# Nanobody variants against a putative pterin-4-alpha-carbinolamine dehydratase

Target, a putative pterin-4-alpha-carbinolamine dehydratase from Planctomycetota: MAKKPTRPAAGSGPSKAAAAPSAPTSAGGNHAPVISDAEIETRLTTMPEWGHVGEALQRTFIFPDFVKAMTFVDRVAEEAEKAQHHPDILIRYNKVTMTLSTHDSGGITQKDFDLAQAMDRLA

Starting nanobody: QWQLVESGGGLVQAGGSLRLSCTASGFTISNFYLGWYRQTAGNEREWVAFINYRGREWYADSVKGRFTISRDNAKNTVYLQMNSLKPEDTAVYYCAASPYHSDDDSWGQGTPVTVSS

All structures and binding outcomes here are computational estimates, and none has been measured. Numbering is sequential along each chain, not by an antibody scheme.

The site centres on target Ile62, Phe63 and Pro64, where a strand runs into a loop. Binder Tyr33, Trp47, Phe50 and Trp58 cover this hydrophobic patch. Around it, binder Tyr53 hydrogen-bonds to target Glu49 and Arg59, and binder Asp105 pairs with target Lys95. Each round mutates the parent sequence, meaning the best design so far.

## Round 1: Y33E

Y33E, in CDR1, leaves the binder's predicted hold on the target far looser than the parent's. Tyr33 hydrogen-bonds to target Arg59 and rests against Ile62, whereas the glutamate variant cannot be placed reliably. A carboxylate could in principle pair with arginine, but it probably cannot replace the ring's hydrophobic contact.

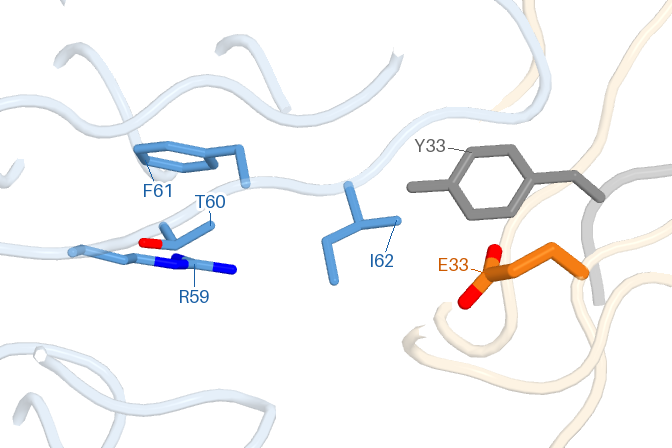
Y33E beside target Arg59 and Ile62, with the old side chain gray, the new one orange and target residues blue. The close-ups each come from a single predicted structure, whose polar contacts are dashed; only those that persist from model to model count as bonds in the text.

## Round 2: Y100W

With Y100W in CDR3, the binder is predicted to bind about as before. Tryptophan lies against target Pro48 and Glu49 just as tyrosine does, suggesting that either ring serves. The pose shifts, giving binder Arg54 a salt bridge to target Glu49 but also bringing it near the target's positive Arg59. We keep tyrosine.

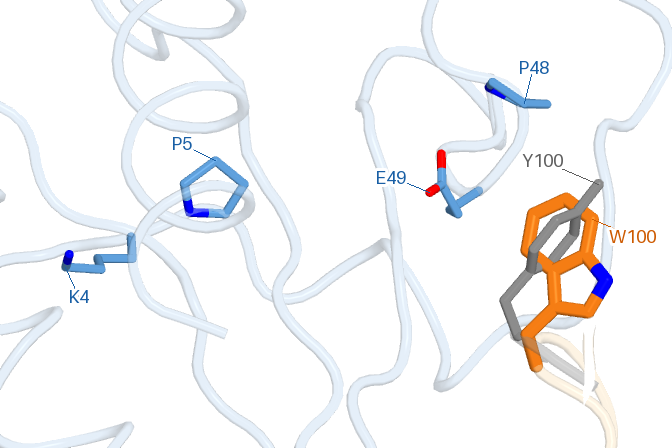
Y100W with target Pro48 and Glu49.

## Round 3: F50L

Carrying F50L, the modelled complex appears far less stable than the parent's. In CDR2, Phe50 spans target Ile62, Phe63 and Pro64, and leucine yields no dependable pose. Hydrophobicity alone seems insufficient here.

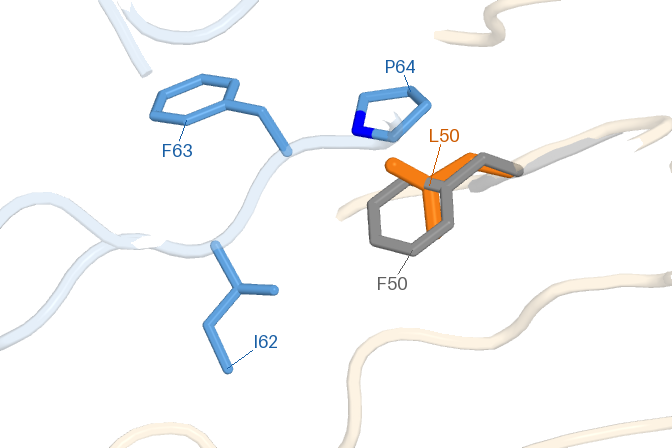
F50L laid onto the parent's pose, with target Ile62, Phe63 and Pro64.

## Round 4: F50I

For the F50I variant, we'd expect much weaker binding than the parent's. Again the binding geometry is uncertain. A branched aliphatic chain probably cannot reproduce the broad, flat face that phenylalanine offers the patch.

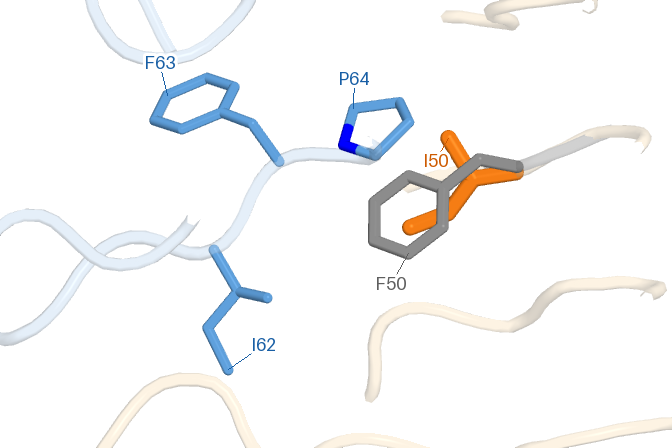
F50I laid onto the parent's pose, with target Ile62, Phe63 and Pro64.

## Round 5: F50V

F50V leaves the predicted hold looser than the parent's, also without a trustworthy pose. No contacts explain why valine costs less than leucine or isoleucine. All three replacements point to a need for the ring, and binder Phe50 stays.

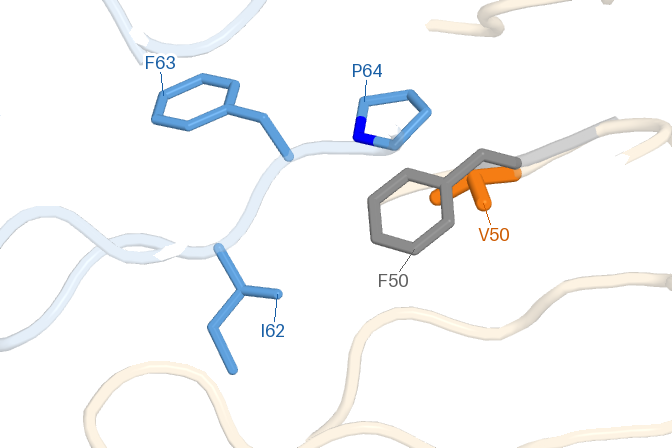
F50V laid onto the parent's pose, with target Ile62, Phe63 and Pro64.

## Round 6: P99R

With P99R in CDR3, the binder is predicted to bind more readily. Proline and arginine both merely graze target Ile62, and the shifted pose takes binder Tyr100 off target Pro48, so the contacts do not explain the gain. Removing proline's backbone constraint may let the loop settle differently. P99R joins the parent sequence.

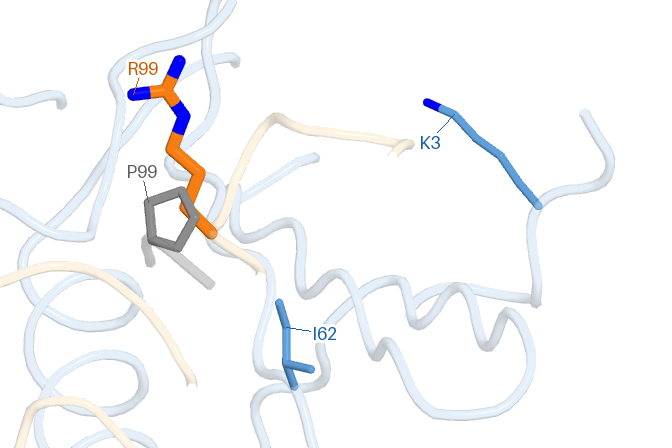
P99R with target Lys3 and Ile62.

## Round 7: H101F

Carrying H101F in CDR3, the modelled complex appears less stable than the parent's. Histidine has no consistent target contact, while phenylalanine reaches target Gln58. However, the binder moves and its Tyr53 loses the hydrogen bond to target Glu49. The rearrangement may cost more than the new packing returns, and the parent is unchanged.

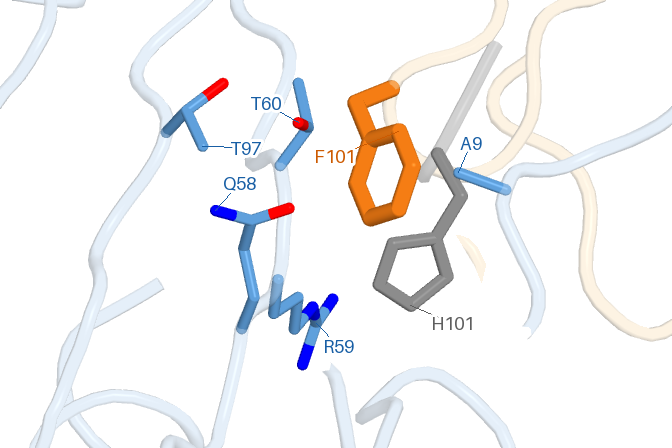
H101F with target Gln58, Arg59 and Thr60, the old binder laid onto the new pose.

## Round 8: D103W

For the D103W variant, we'd expect weaker binding than the parent's. Asp103 in CDR3 only brushes target Lys95. In a shifted pose, tryptophan lies against target Thr60, Arg92 and Lys95, and its backbone hydrogen-bonds to that lysine. The added contact may not repay the loss of negative charge beside basic residues, so we keep aspartate.

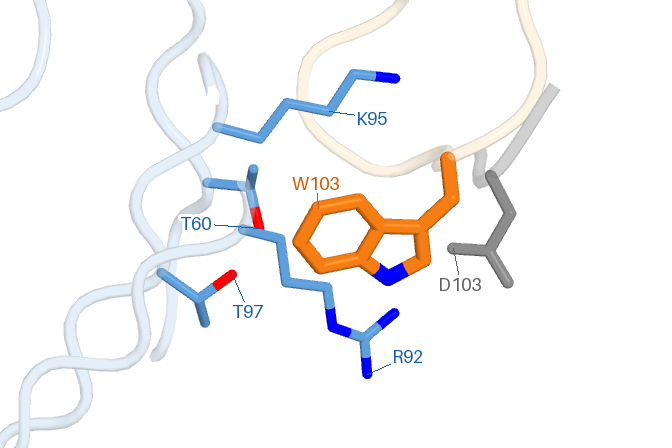
D103W with target Thr60, Arg92 and Lys95.

## Round 9: Y53H

Y53H, in CDR2, leaves the predicted hold about as it was. The pose shifts, and histidine keeps tyrosine's hydrogen bond and packing with target Glu49 while giving up both with Arg59. Those arginine contacts therefore look dispensable. The mutation is not carried forward.

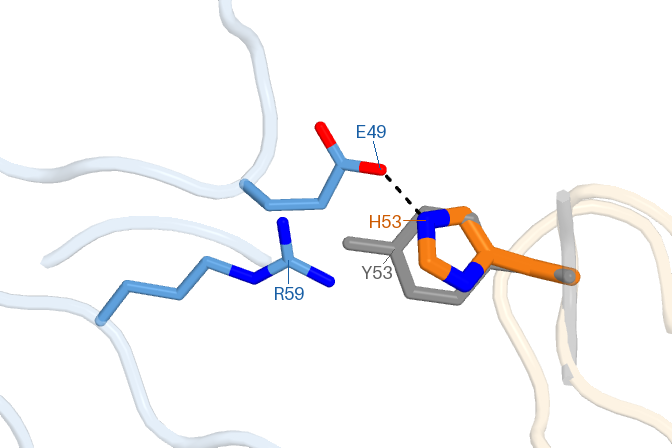
Y53H with target Glu49 and Arg59, the old binder laid onto the new pose.

## Round 10: Y53T

With Y53T, the binder is predicted to engage the target more readily. Of tyrosine's contacts, threonine retains only the hydrogen bond to target Glu49, while neighbouring binder Arg54 gains packing against target Asp120. A compact side chain may let CDR2 sit more comfortably than a ring does. The parent sequence now carries P99R and Y53T.

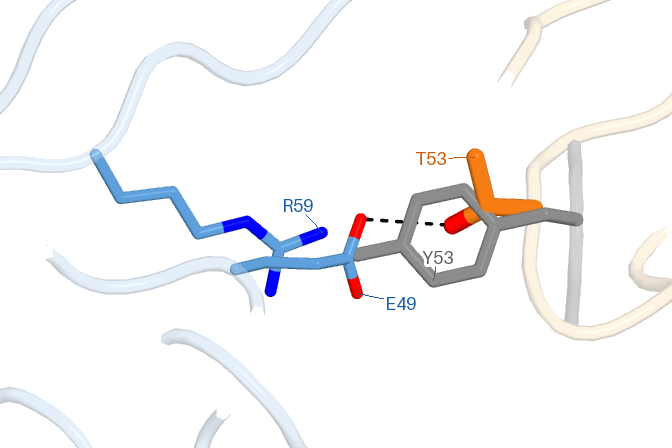
Y53T with target Glu49 and Arg59.

## Round 11: H101F

Carrying H101F on this parent, the modelled complex appears more stable. Here histidine offers only a backbone hydrogen bond to target Lys95. Phenylalanine settles across the target's strands, against Thr60, Leu90, Arg92, Lys95 and Thr97, whose methyl groups and aliphatic stretches can cradle a ring. As the pose shifts, binder Tyr100 gains a backbone bond to target Lys95.

Only Y53T separates this variant from that of round 7, so the effect of a CDR3 mutation depends on a CDR2 residue. H101F joins the parent sequence.

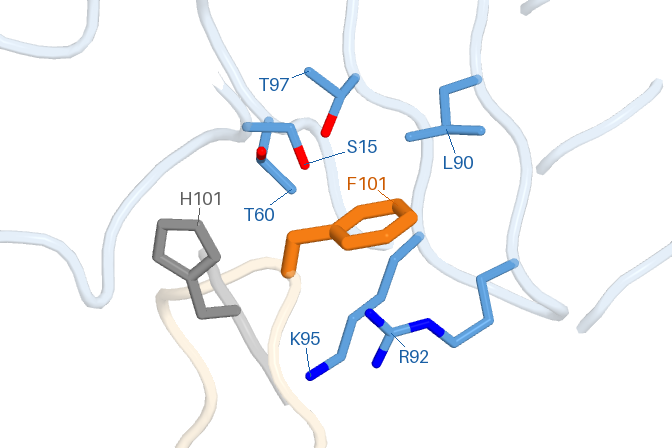
H101F with target Thr60, Leu90, Arg92, Lys95 and Thr97, the old binder laid onto the new pose.

## Round 12: F101Y

For the F101Y variant, we'd expect weaker binding than the parent's. Tyrosine still meets target Thr60, Leu90 and Arg92, but loses Lys95 and Thr97 as the pose moves. The added hydroxyl probably fits poorly on this surface.

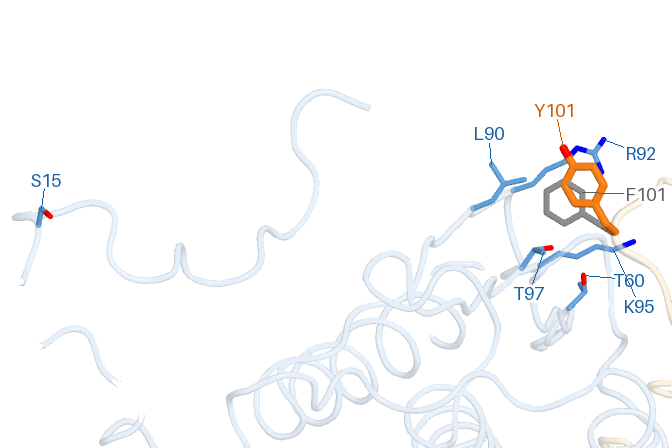
F101Y with target Thr60, Leu90, Arg92, Lys95 and Thr97.

## Round 13: F101N

F101N leaves the predicted hold looser than the parent's. Asparagine makes no lasting target contact. In the altered pose, binder Tyr100 gains packing on target Thr60, but it and binder Ser102 lose their backbone bonds to target Lys95. The phenyl ring seems to anchor the surrounding loop, and we retain it.

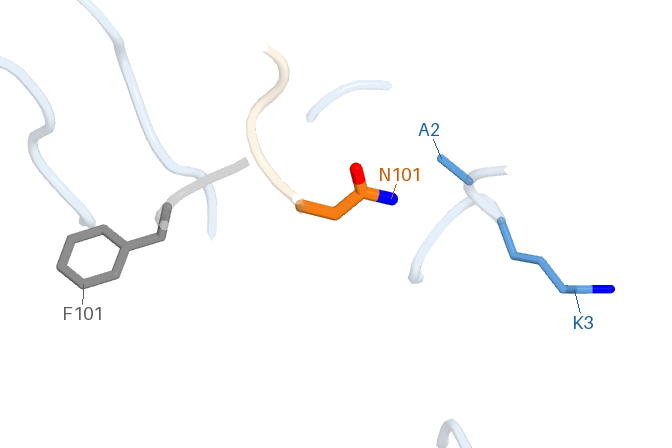
F101N with target Ala2 and Lys3, the old binder laid onto the new pose.

## Round 14: S106I

With S106I in CDR3, predicted binding is much as before. The pose shifts, but neither residue engages the target consistently, which may explain the tolerance. Serine stays.

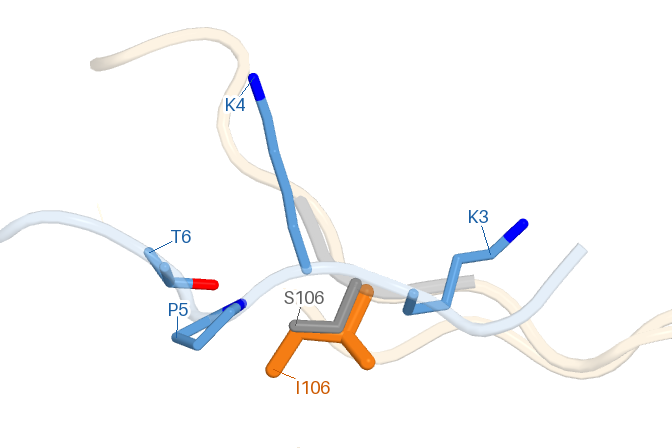
S106I with target Lys3, Lys4, Pro5 and Thr6.

## Round 15: D104T

Carrying D104T in CDR3, the modelled complex appears far less stable than the parent's. Neither residue holds a steady target contact, yet the pose changes and binder Ser102 loses its backbone bond to target Lys95. Aspartate may act indirectly, through loop shape or overall charge, and we keep it.

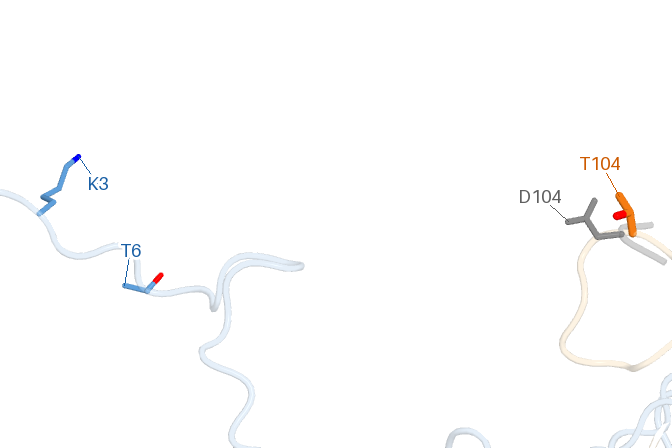
D104T with target Lys3 and Thr6.

## Round 16: T53I

For the T53I variant, we'd expect binding on par with the parent's. Threonine hydrogen-bonds to and packs against target Glu49, which isoleucine hardly reaches. Meanwhile, binder Phe101 adds contact with target Ile91. Both residues at position 53 are beta-branched, so shape may matter more than the hydrogen bond. Threonine stays.

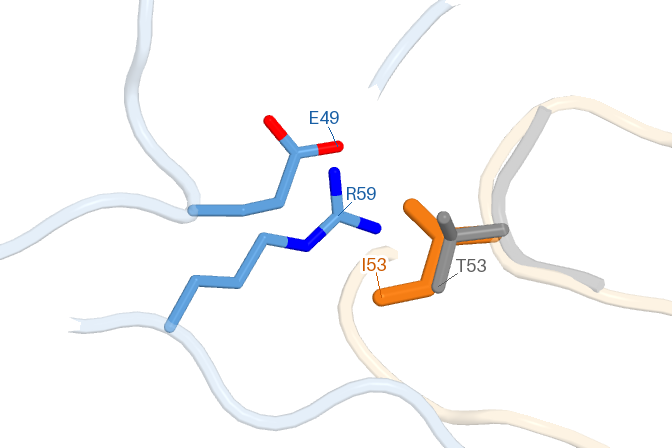
T53I with target Glu49 and Arg59.

## Round 17: Y100P

Y100P leaves the predicted hold looser than the parent's. Proline rests on target Thr60 but lacks tyrosine's backbone bond to target Lys95, and the shifted pose draws binder Phe101 off target Thr60 and Leu90. Unlike tryptophan, proline restricts the backbone and has no amide hydrogen, which probably disturbs the loop's fit. The parent is unchanged.

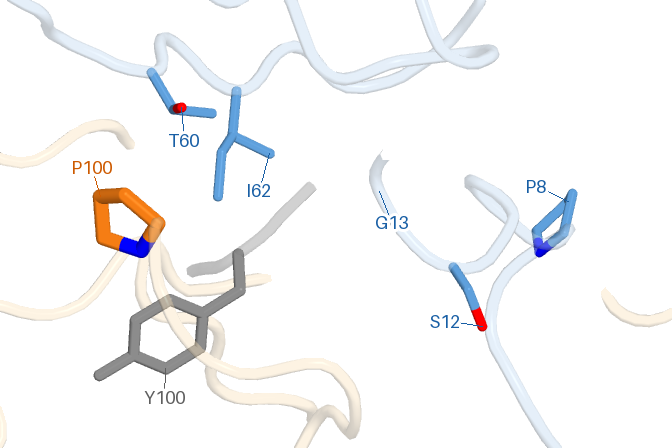
Y100P with target Thr60 and Ile62.

## The resulting design

The best design combines Y53T, P99R and H101F, and is predicted to bind far better than the start.

Its sequence: QWQLVESGGGLVQAGGSLRLSCTASGFTISNFYLGWYRQTAGNEREWVAFINTRGREWYADSVKGRFTISRDNAKNTVYLQMNSLKPEDTAVYYCAASRYFSDDDSWGQGTPVTVSS

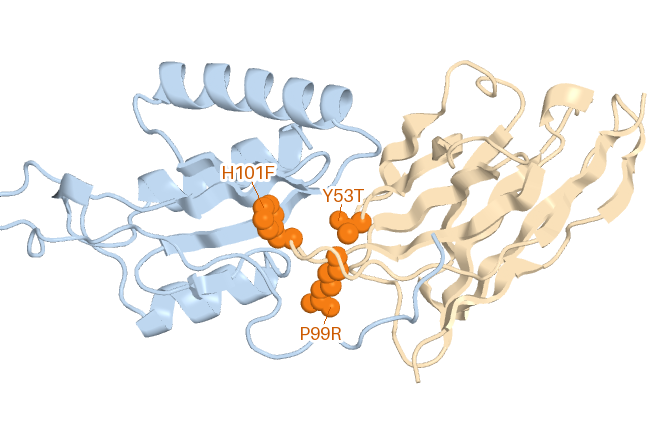
The whole final complex, with the target pale blue, the binder pale orange and the side chains that differ from the start as orange spheres.

## What this target wants from a binder

The predictions favor aromatic cover over target Ile62, Phe63 and Pro64, supplied by binder Tyr33 and Phe50 alongside the untested Trp47 and Trp58. They also favor a compact, beta-branched residue at binder position 53, facing target Glu49. With threonine there, binder Phe101 provides a further anchor on the strands around target Leu90.

The preferred CDR3 has arginine rather than proline at 99, and bonds to target Lys95 through the backbone at 100 and 102. It also keeps its acidic stretch: binder Asp103 pairs with target Arg92, binder Asp105 pairs with target Lys95, and binder Asp104 appears to matter without steady contact.

The predictions argue against glutamate at binder position 33, aliphatic residues at 50, proline at 100, tyrosine or asparagine at 101, tryptophan at 103 and threonine at 104. They also favor retesting a rejected mutation once the parent sequence changes, since the same side chain can find a different fit.